The target is a DUF1488 domain-containing protein from Burkholderia.

Target sequence: MRDHSSRTMTDPTTCLTYPIVCDDLSLSFSAYGTGWGYVAIKLPADIIREKLGANMATREQMLAAFESNRDKITIAVHRHALPSDGRHIQLDKSDF

Starting nanobody, numbered sequentially along the chain: EVQLVESGGGLVQPGGSLRLSCAASDYISSFDALGWYRQAPGKGREFVAAIVEGDIAIYADSVKGRFTISRDNSKNTVYLQMNSLRAEDTAVYYCAAGRLSDGGRQYWGQGTQVTVSS

Predicted starting complex, target first:
Amino acid sequence: MRDHSSRTMTDPTTCLTYPIVCDDLSLSFSAYGTGWGYVAIKLPADIIREKLGANMATREQMLAAFESNRDKITIAVHRHALPSDGRHIQLDKSDF
Amino acid sequence: EVQLVESGGGLVQPGGSLRLSCAASDYISSFDALGWYRQAPGKGREFVAAIVEGDIAIYADSVKGRFTISRDNSKNTVYLQMNSLRAEDTAVYYCAAGRLSDGGRQYWGQGTQVTVSS
Repeated sequence: MRDHSSRTMTDPTTCLTYPIVCDDLSLSFSAYGTGWGYVAIKLPADIIREKLGANMATREQMLAAFESNRDKITIAVHRHALPSDGRHIQLDKSDF
Repeated sequence: EVQLVESGGGLVQPGGSLRLSCAASDYISSFDALGWYRQAPGKGREFVAAIVEGDIAIYADSVKGRFTISRDNSKNTVYLQMNSLRAEDTAVYYCAAGRLSDGGRQYWGQGTQVTVSS
């Protein structure tokens, strides 16, 4: 059984921080969990509109879509390995 | 440029305690994550503890109940209190900090050695 694989981001204890809304309406936030630490995430605005149901391109709508879709976003984050250099993960459409 | 400097490492017997400090060259309140990682000889760097979203403390399972992370914003310092130390805790301990406004860039200290031996 794989002791190192049990510490991937697929651990059900993964949490997402509250995001900041960037000037281009993308969202920046972190995912964190026991056993592996934390990683910064960028979620592009076009994905929020196309995949997560933001009705308008406003800060309020982007935040509402994030909150309504925390589970989907967590699944998307889990499709990535932790970057070895500590850089952020940028989500894309193929993650949804 | 953010600089992080660890101190407080040393030699200690099993069951003993140490407190590590990490001094930052910038306000620690500006970081979204502040934490500690460690690297034992021949192994990869592993997560130990972090403060996320200002006040949420998370710990690796191997240190829960024995280690406590804290910070003092007025001193720009992050602490790791390590109690009930075991030989397996022997490692170089690194302070780390991340800031979303810097594109999620992670900053690292140069490390401080902790050695637990009888």

Every structure and binding effect described here is computed, not measured.

## Variant 1

We begin with two nanobody mutations, Y59→F in CDR2 and G98→R in CDR3. Y59 only grazes target T34, and G98 only grazes target Y38.

The pair is predicted to improve binding and becomes the incumbent, our best design so far. R98 lies against target Y38 and A40 and hydrogen-bonds to the backbone of target G86, while F59 makes a backbone-to-backbone hydrogen bond with target G35. Filling the space beside Y38 plausibly helps, though either mutation could be responsible.

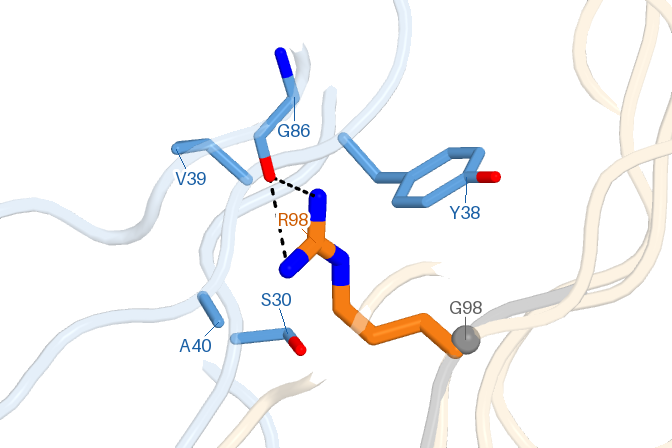
G98→R near target Y38, A40 and G86, with the old side chain gray, the new one orange and the target blue. Only one of the repeated predictions is pictured each time, with dashes for its possible hydrogen bonds; the text counts only contacts that most of the models share.

## Variant 2

Next, F59→Y restores the tyrosine, and S101→R changes CDR3. F59 has its backbone bond to target G35, and S101 just brushes target I20.

This variant outperforms in silico, so both mutations stay. Y59 keeps the backbone bond, and R101 still hardly reaches I20. These contacts don't explain the gain.

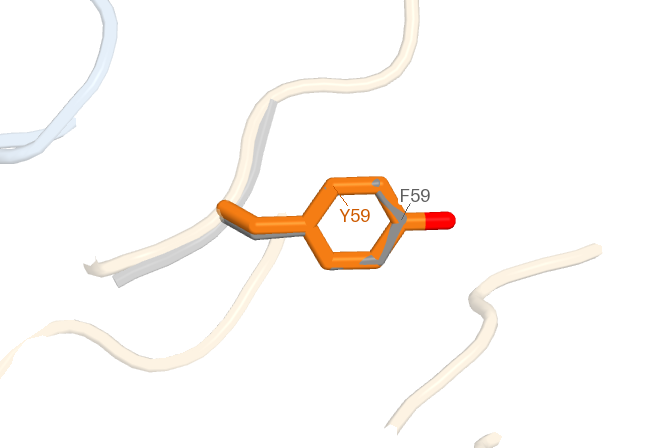
F59→Y, with no target residue close enough to draw.

## Variant 3

Now consider R98→L alone. The arginine rests on target Y38 and A40 and bonds to the backbone of target G86.

Predicted binding is improved, and we have a new incumbent. Leucine gives up the hydrogen bond but keeps both packing partners. Elsewhere, binder W108 gains a bond to the backbone of target D85, and binder I56 leaves target Y32. An aromatic ring and a methyl group probably suit a compact hydrophobe better than a long, charged side chain.

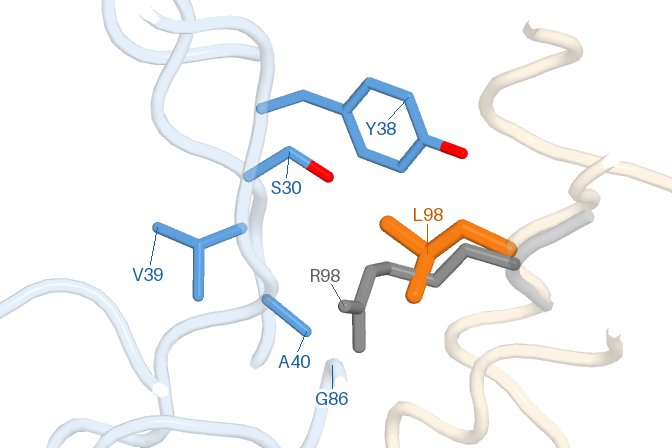
R98→L beside target Y38, A40 and G86.

## Variant 4

Here we combine G54→E and I58→L in CDR2 with R105→K and Q106→I in CDR3. G54 and R105 have no steady contacts. I58 sits on target Y32 and G37, while Q106 packs against target Y38 and G86 and hydrogen-bonds to Y38.

The set is predicted to impair binding severely and is dropped. The pose shifts, and L58 additionally reaches target M9, G33 and T34. However, I106 retains only G86, and binder W108 loses its bond. Those losses may matter, but we cannot single out one mutation.

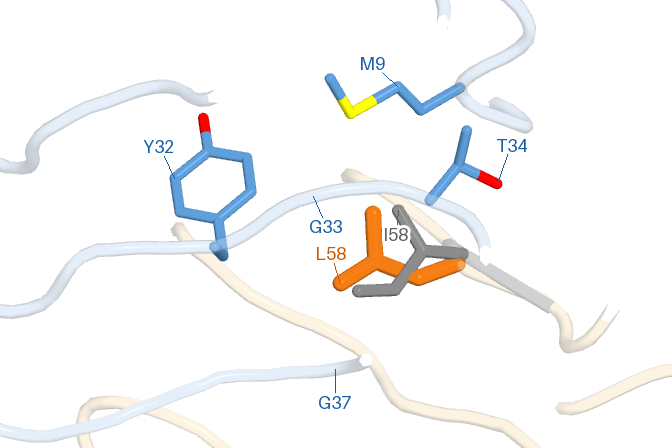
I58→L near target M9, Y32 and G37, with the old binder laid onto the new pose.

## Variant 5

A50→L enlarges a CDR2 residue whose methyl group touches target Y38.

Predicted binding is sharply reduced, so alanine stays. No reliable binding pose emerges, which suggests that leucine is too large for this spot.

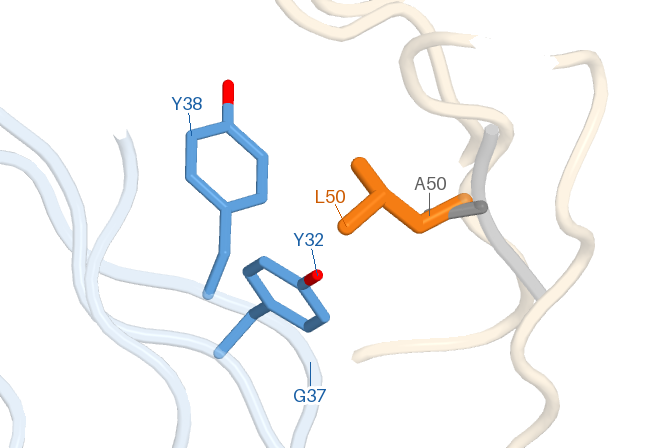
A50→L near target Y32, G37 and Y38.

## Variant 6

This variant pairs A33→P in CDR1 with I58→L. A33 contacts target Y38, and I58 contacts target Y32 and G37.

It underperforms in silico, and the incumbent stands. Both new residues keep those partners, but binder E53 trades its packing and hydrogen bond with target Y32 for a bond to the backbone of target Y18. Binder L100 moves from target A40 to S28. Either mutation might be unsettling the loops.

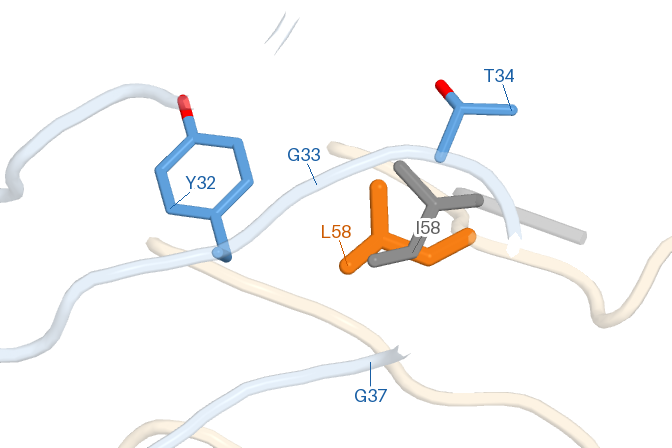
I58→L beside target Y32, G33, T34 and G37.

## Variant 7

With A50→Y, an aromatic ring replaces the methyl group against target Y38.

The mutation is predicted to be very harmful and is discarded. Again there is no convincing pose. Both larger residues fare badly here, so crowding is the likely cause.

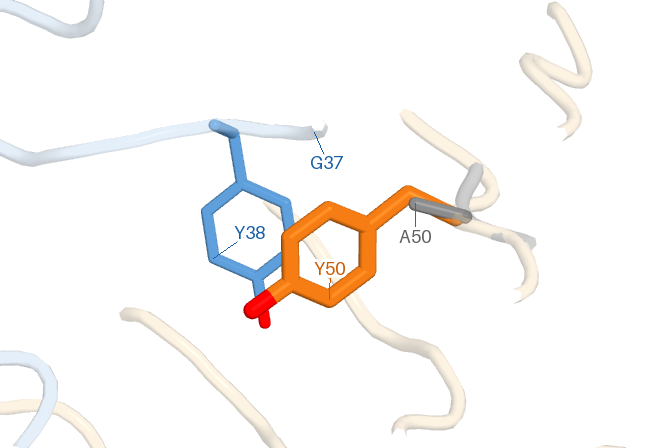
A50→Y near target G37 and Y38, with the variant laid onto the earlier design's pose.

## Variant 8

Take I58→Q together with L98→F. The isoleucine covers target Y32 and G37, and the leucine covers target Y38 and A40.

The combination is predicted to diminish binding greatly, and we keep neither. The nanobody finds no dependable pose. Glutamine may be too polar for its patch, or phenylalanine too rigid and broad for its space.

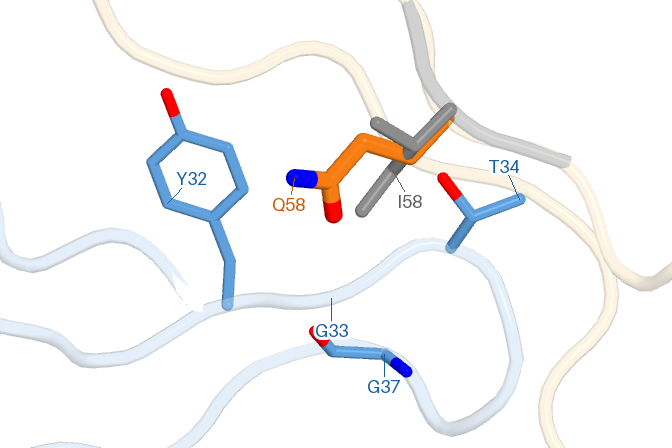
I58→Q near target Y32 and G37, with the variant laid onto the earlier design's pose.

## Variant 9

A97→L and L98→D change neighbors in CDR3. A97 skims target Y38, while L98 packs against both Y38 and A40.

This variant underperforms badly in silico and is set aside. L97 makes no steady contact, and D98 holds only A40. Binder Q106 also stops packing against Y38, and binder W108 loses its bond. A carboxylate on this nonpolar patch is probably costly, although L97 may contribute.

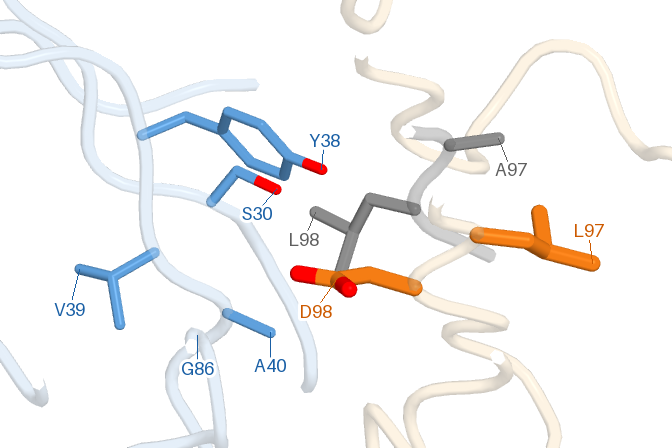
A97→L and L98→D near target Y38, A40 and G86.

## Variant 10

Now we try A33→W, E53→K, G103→S and G104→S. A33 touches target Y38, and E53 lies against target T17 and Y32, hydrogen-bonding to the latter. Both CDR3 glycines graze target H88, and G104 also grazes target A40.

Predicted binding is greatly reduced, leaving the incumbent in place. No trustworthy pose remains. Tryptophan's bulk beside Y38 is one suspect, but so are the charge reversal and the loss of flexible glycines.

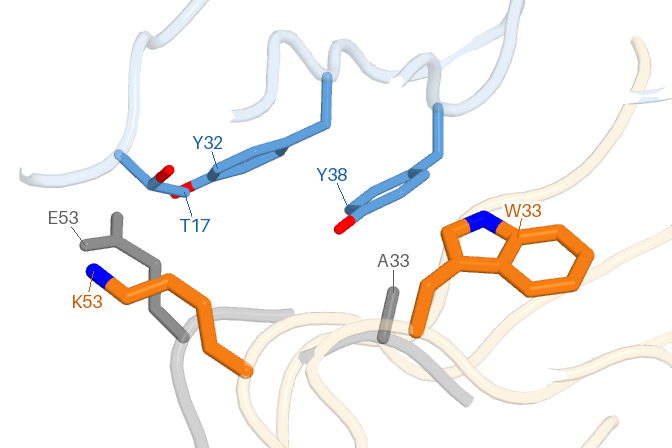
A33→W and E53→K near target T17, Y32 and Y38.

## Variant 11

Q106→L by itself replaces the glutamine that packs against target Y38 and G86 and hydrogen-bonds to Y38.

The change is predicted to impair binding, so glutamine stays. Leucine keeps both packing partners and adds a backbone bond with G86, and binder A96 picks up a backbone bond to Y38. Yet leucine's side chain cannot hydrogen-bond, and the glutamine's bond to Y38 seems worth more than these additions.

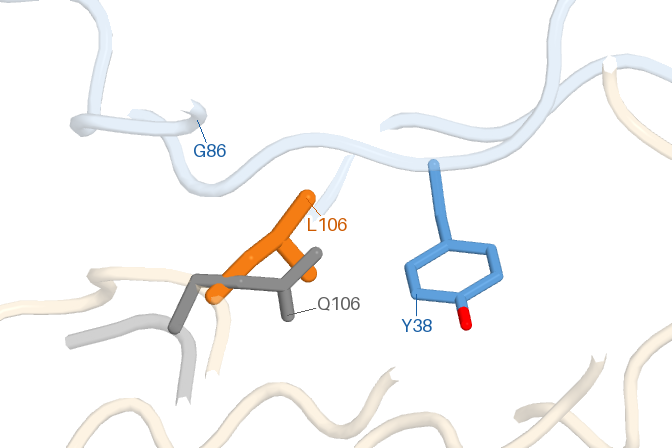
Q106→L beside target Y38 and G86.

## Variant 12

Next come E53→Q and G103→I. E53 packs against target T17 and Y32 and bonds to Y32, while G103 scarcely meets target H88.

The pair is predicted to be harmful and is not retained. Q53 keeps T17 and the hydrogen bond but no longer packs against Y32. I103 gains no real contact, and binder W108 loses its bond. A branched residue may strain CDR3, though the two effects can't be separated.

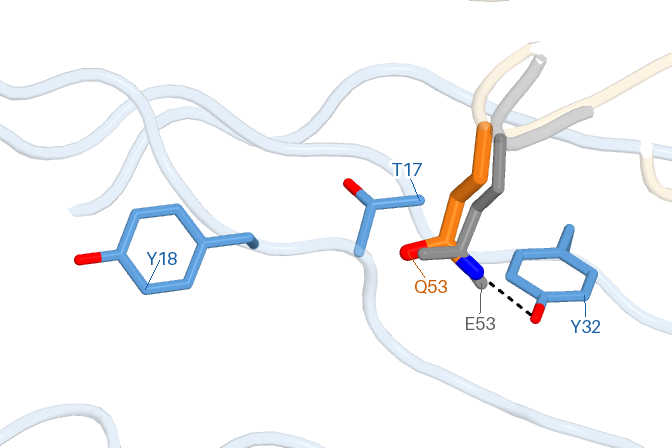
E53→Q near target T17, Y18 and Y32.

## Variant 13

G35→F adds a ring in the nanobody's CDR1, where glycine has only marginal contact with target Y38.

Predicted binding is reduced, and we keep the glycine. F35 does pack against Y38, but the pose shifts. Binder Y37 and A50 lose Y38, and binder F47 loses target W36. The ring appears to displace a fit that was already snug.

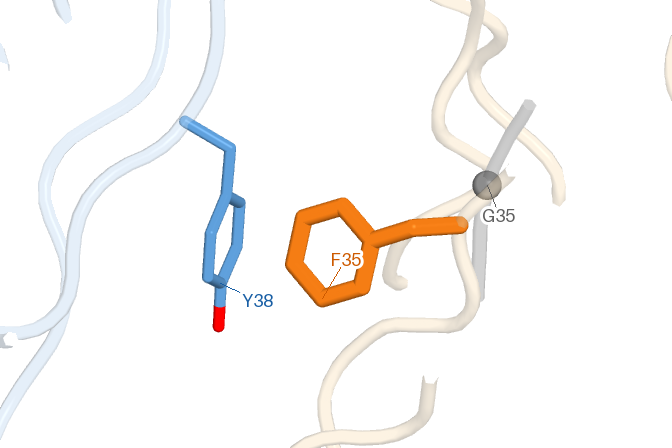
G35→F beside target Y38.

## Variant 14

V52→S alters a CDR2 residue resting on target Y32.

This is predicted to diminish binding drastically, so valine remains. No credible pose is found. Serine is smaller and polar, and presumably cannot replace valine's nonpolar contact with the ring.

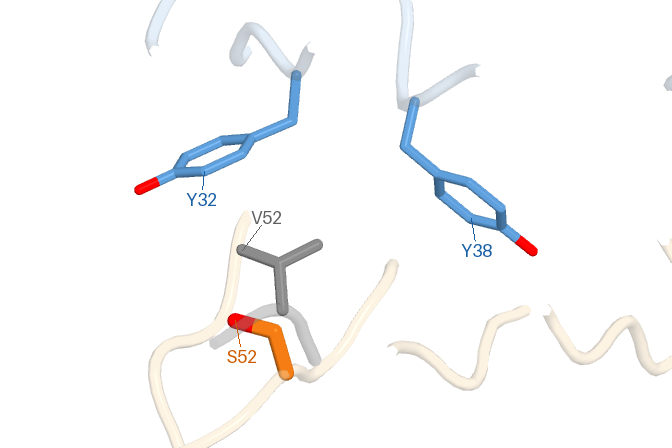
V52→S near target Y32 and Y38, with the variant laid onto the earlier design's pose.

## Variant 15

I58→N and L98→Q put amides in place of the side chains covering target Y32 and G37, and target Y38 and A40, respectively.

The variant underperforms by a wide margin in silico and is dropped. Its pose is unresolved. Losing hydrophobic contact at both tyrosines is a likely reason, though we can't apportion the effect.

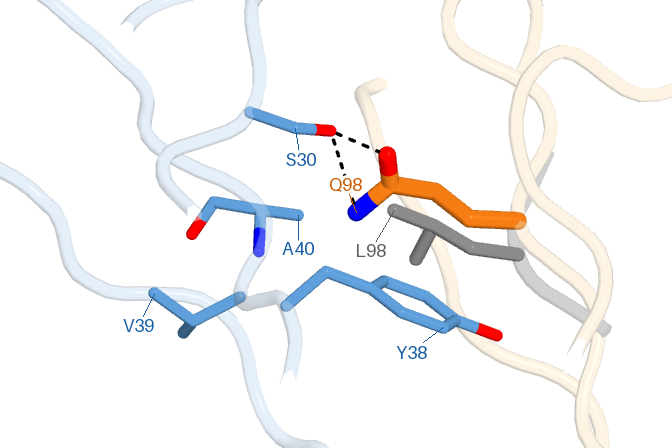
L98→Q near target S30, Y38, V39 and A40.

## Variant 16

Here the mutations are E53→N, Y59→F, R101→T and G104→P. E53 contacts target T17 and Y32, with a hydrogen bond to Y32. The others touch the target only lightly in the incumbent: Y59 at T34, R101 at I20, and G104 at A40 and H88.

Together they are predicted to boost binding, and all are carried forward. N53 preserves the glutamate's contacts, F59 makes the backbone bond with target G35, and T101 remains peripheral. P104 packs against target A40, K42 and H88. Binder F47, I56 and K64 also gain contacts with target Y38, Y32 and T34, respectively. Proline may add packing while stiffening CDR3, but its contribution is not isolated.

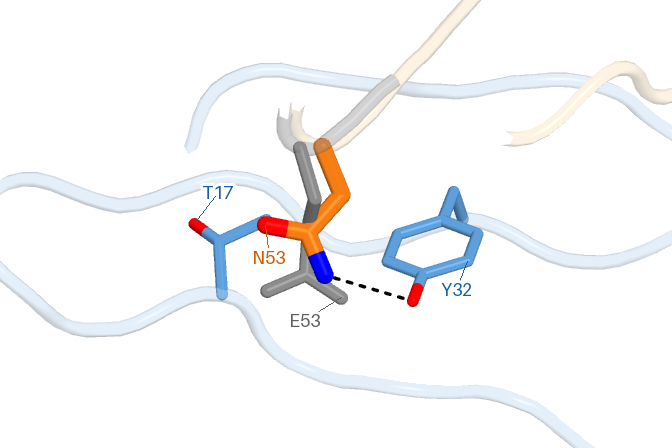
E53→N beside target T17 and Y32.

## What this target wants

Variant 16 is the best overall, with a confidently modelled interface and far better predicted binding than the start. Its net mutations are E53→N, Y59→F, G98→L, S101→T and G104→P.

Final sequence: EVQLVESGGGLVQPGGSLRLSCAASDYISSFDALGWYRQAPGKGREFVAAIVNGDIAIFADSVKGRFTISRDNSKNTVYLQMNSLRAEDTAVYYCAALRLTDGPRQYWGQGTQVTVSS

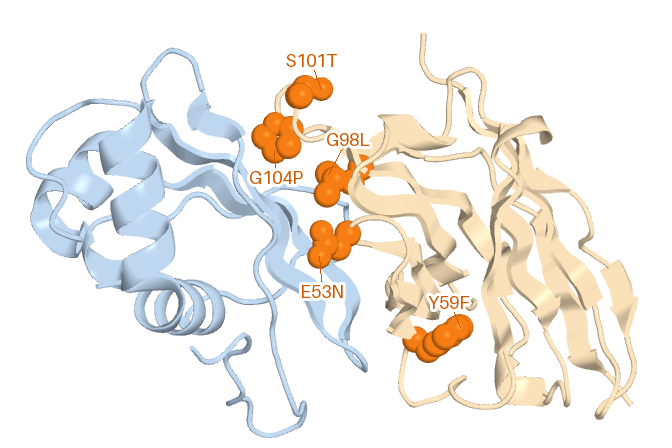
The final complex, with the target pale blue, the binder pale orange and side chains that differ from the start as orange spheres.

The predictions favor a close fit around two tyrosines on the target's strands. Around target Y38, they favor small binder residues at 33, 35 and 50, the framework aromatics Y37 and F47, leucine at 98, and a hydrogen-bonding glutamine at 106. At target Y32, they favor the hydrophobic binder residues V52, I56 and I58, with a hydrogen-bonding partner such as asparagine at 53.

Further out, binder L100 and P104 supply nonpolar packing near target A40, while binder F59, K64 and W108 hydrogen-bond to target loops. Most of these positions were never varied alone, so those preferences are less certain.

The clearest things to avoid, in these predictions, are bulk at binder positions 35 and 50, a small polar residue at 52, and loss of the amide at 106. Combined variants also caution against polar replacements for I58 and L98.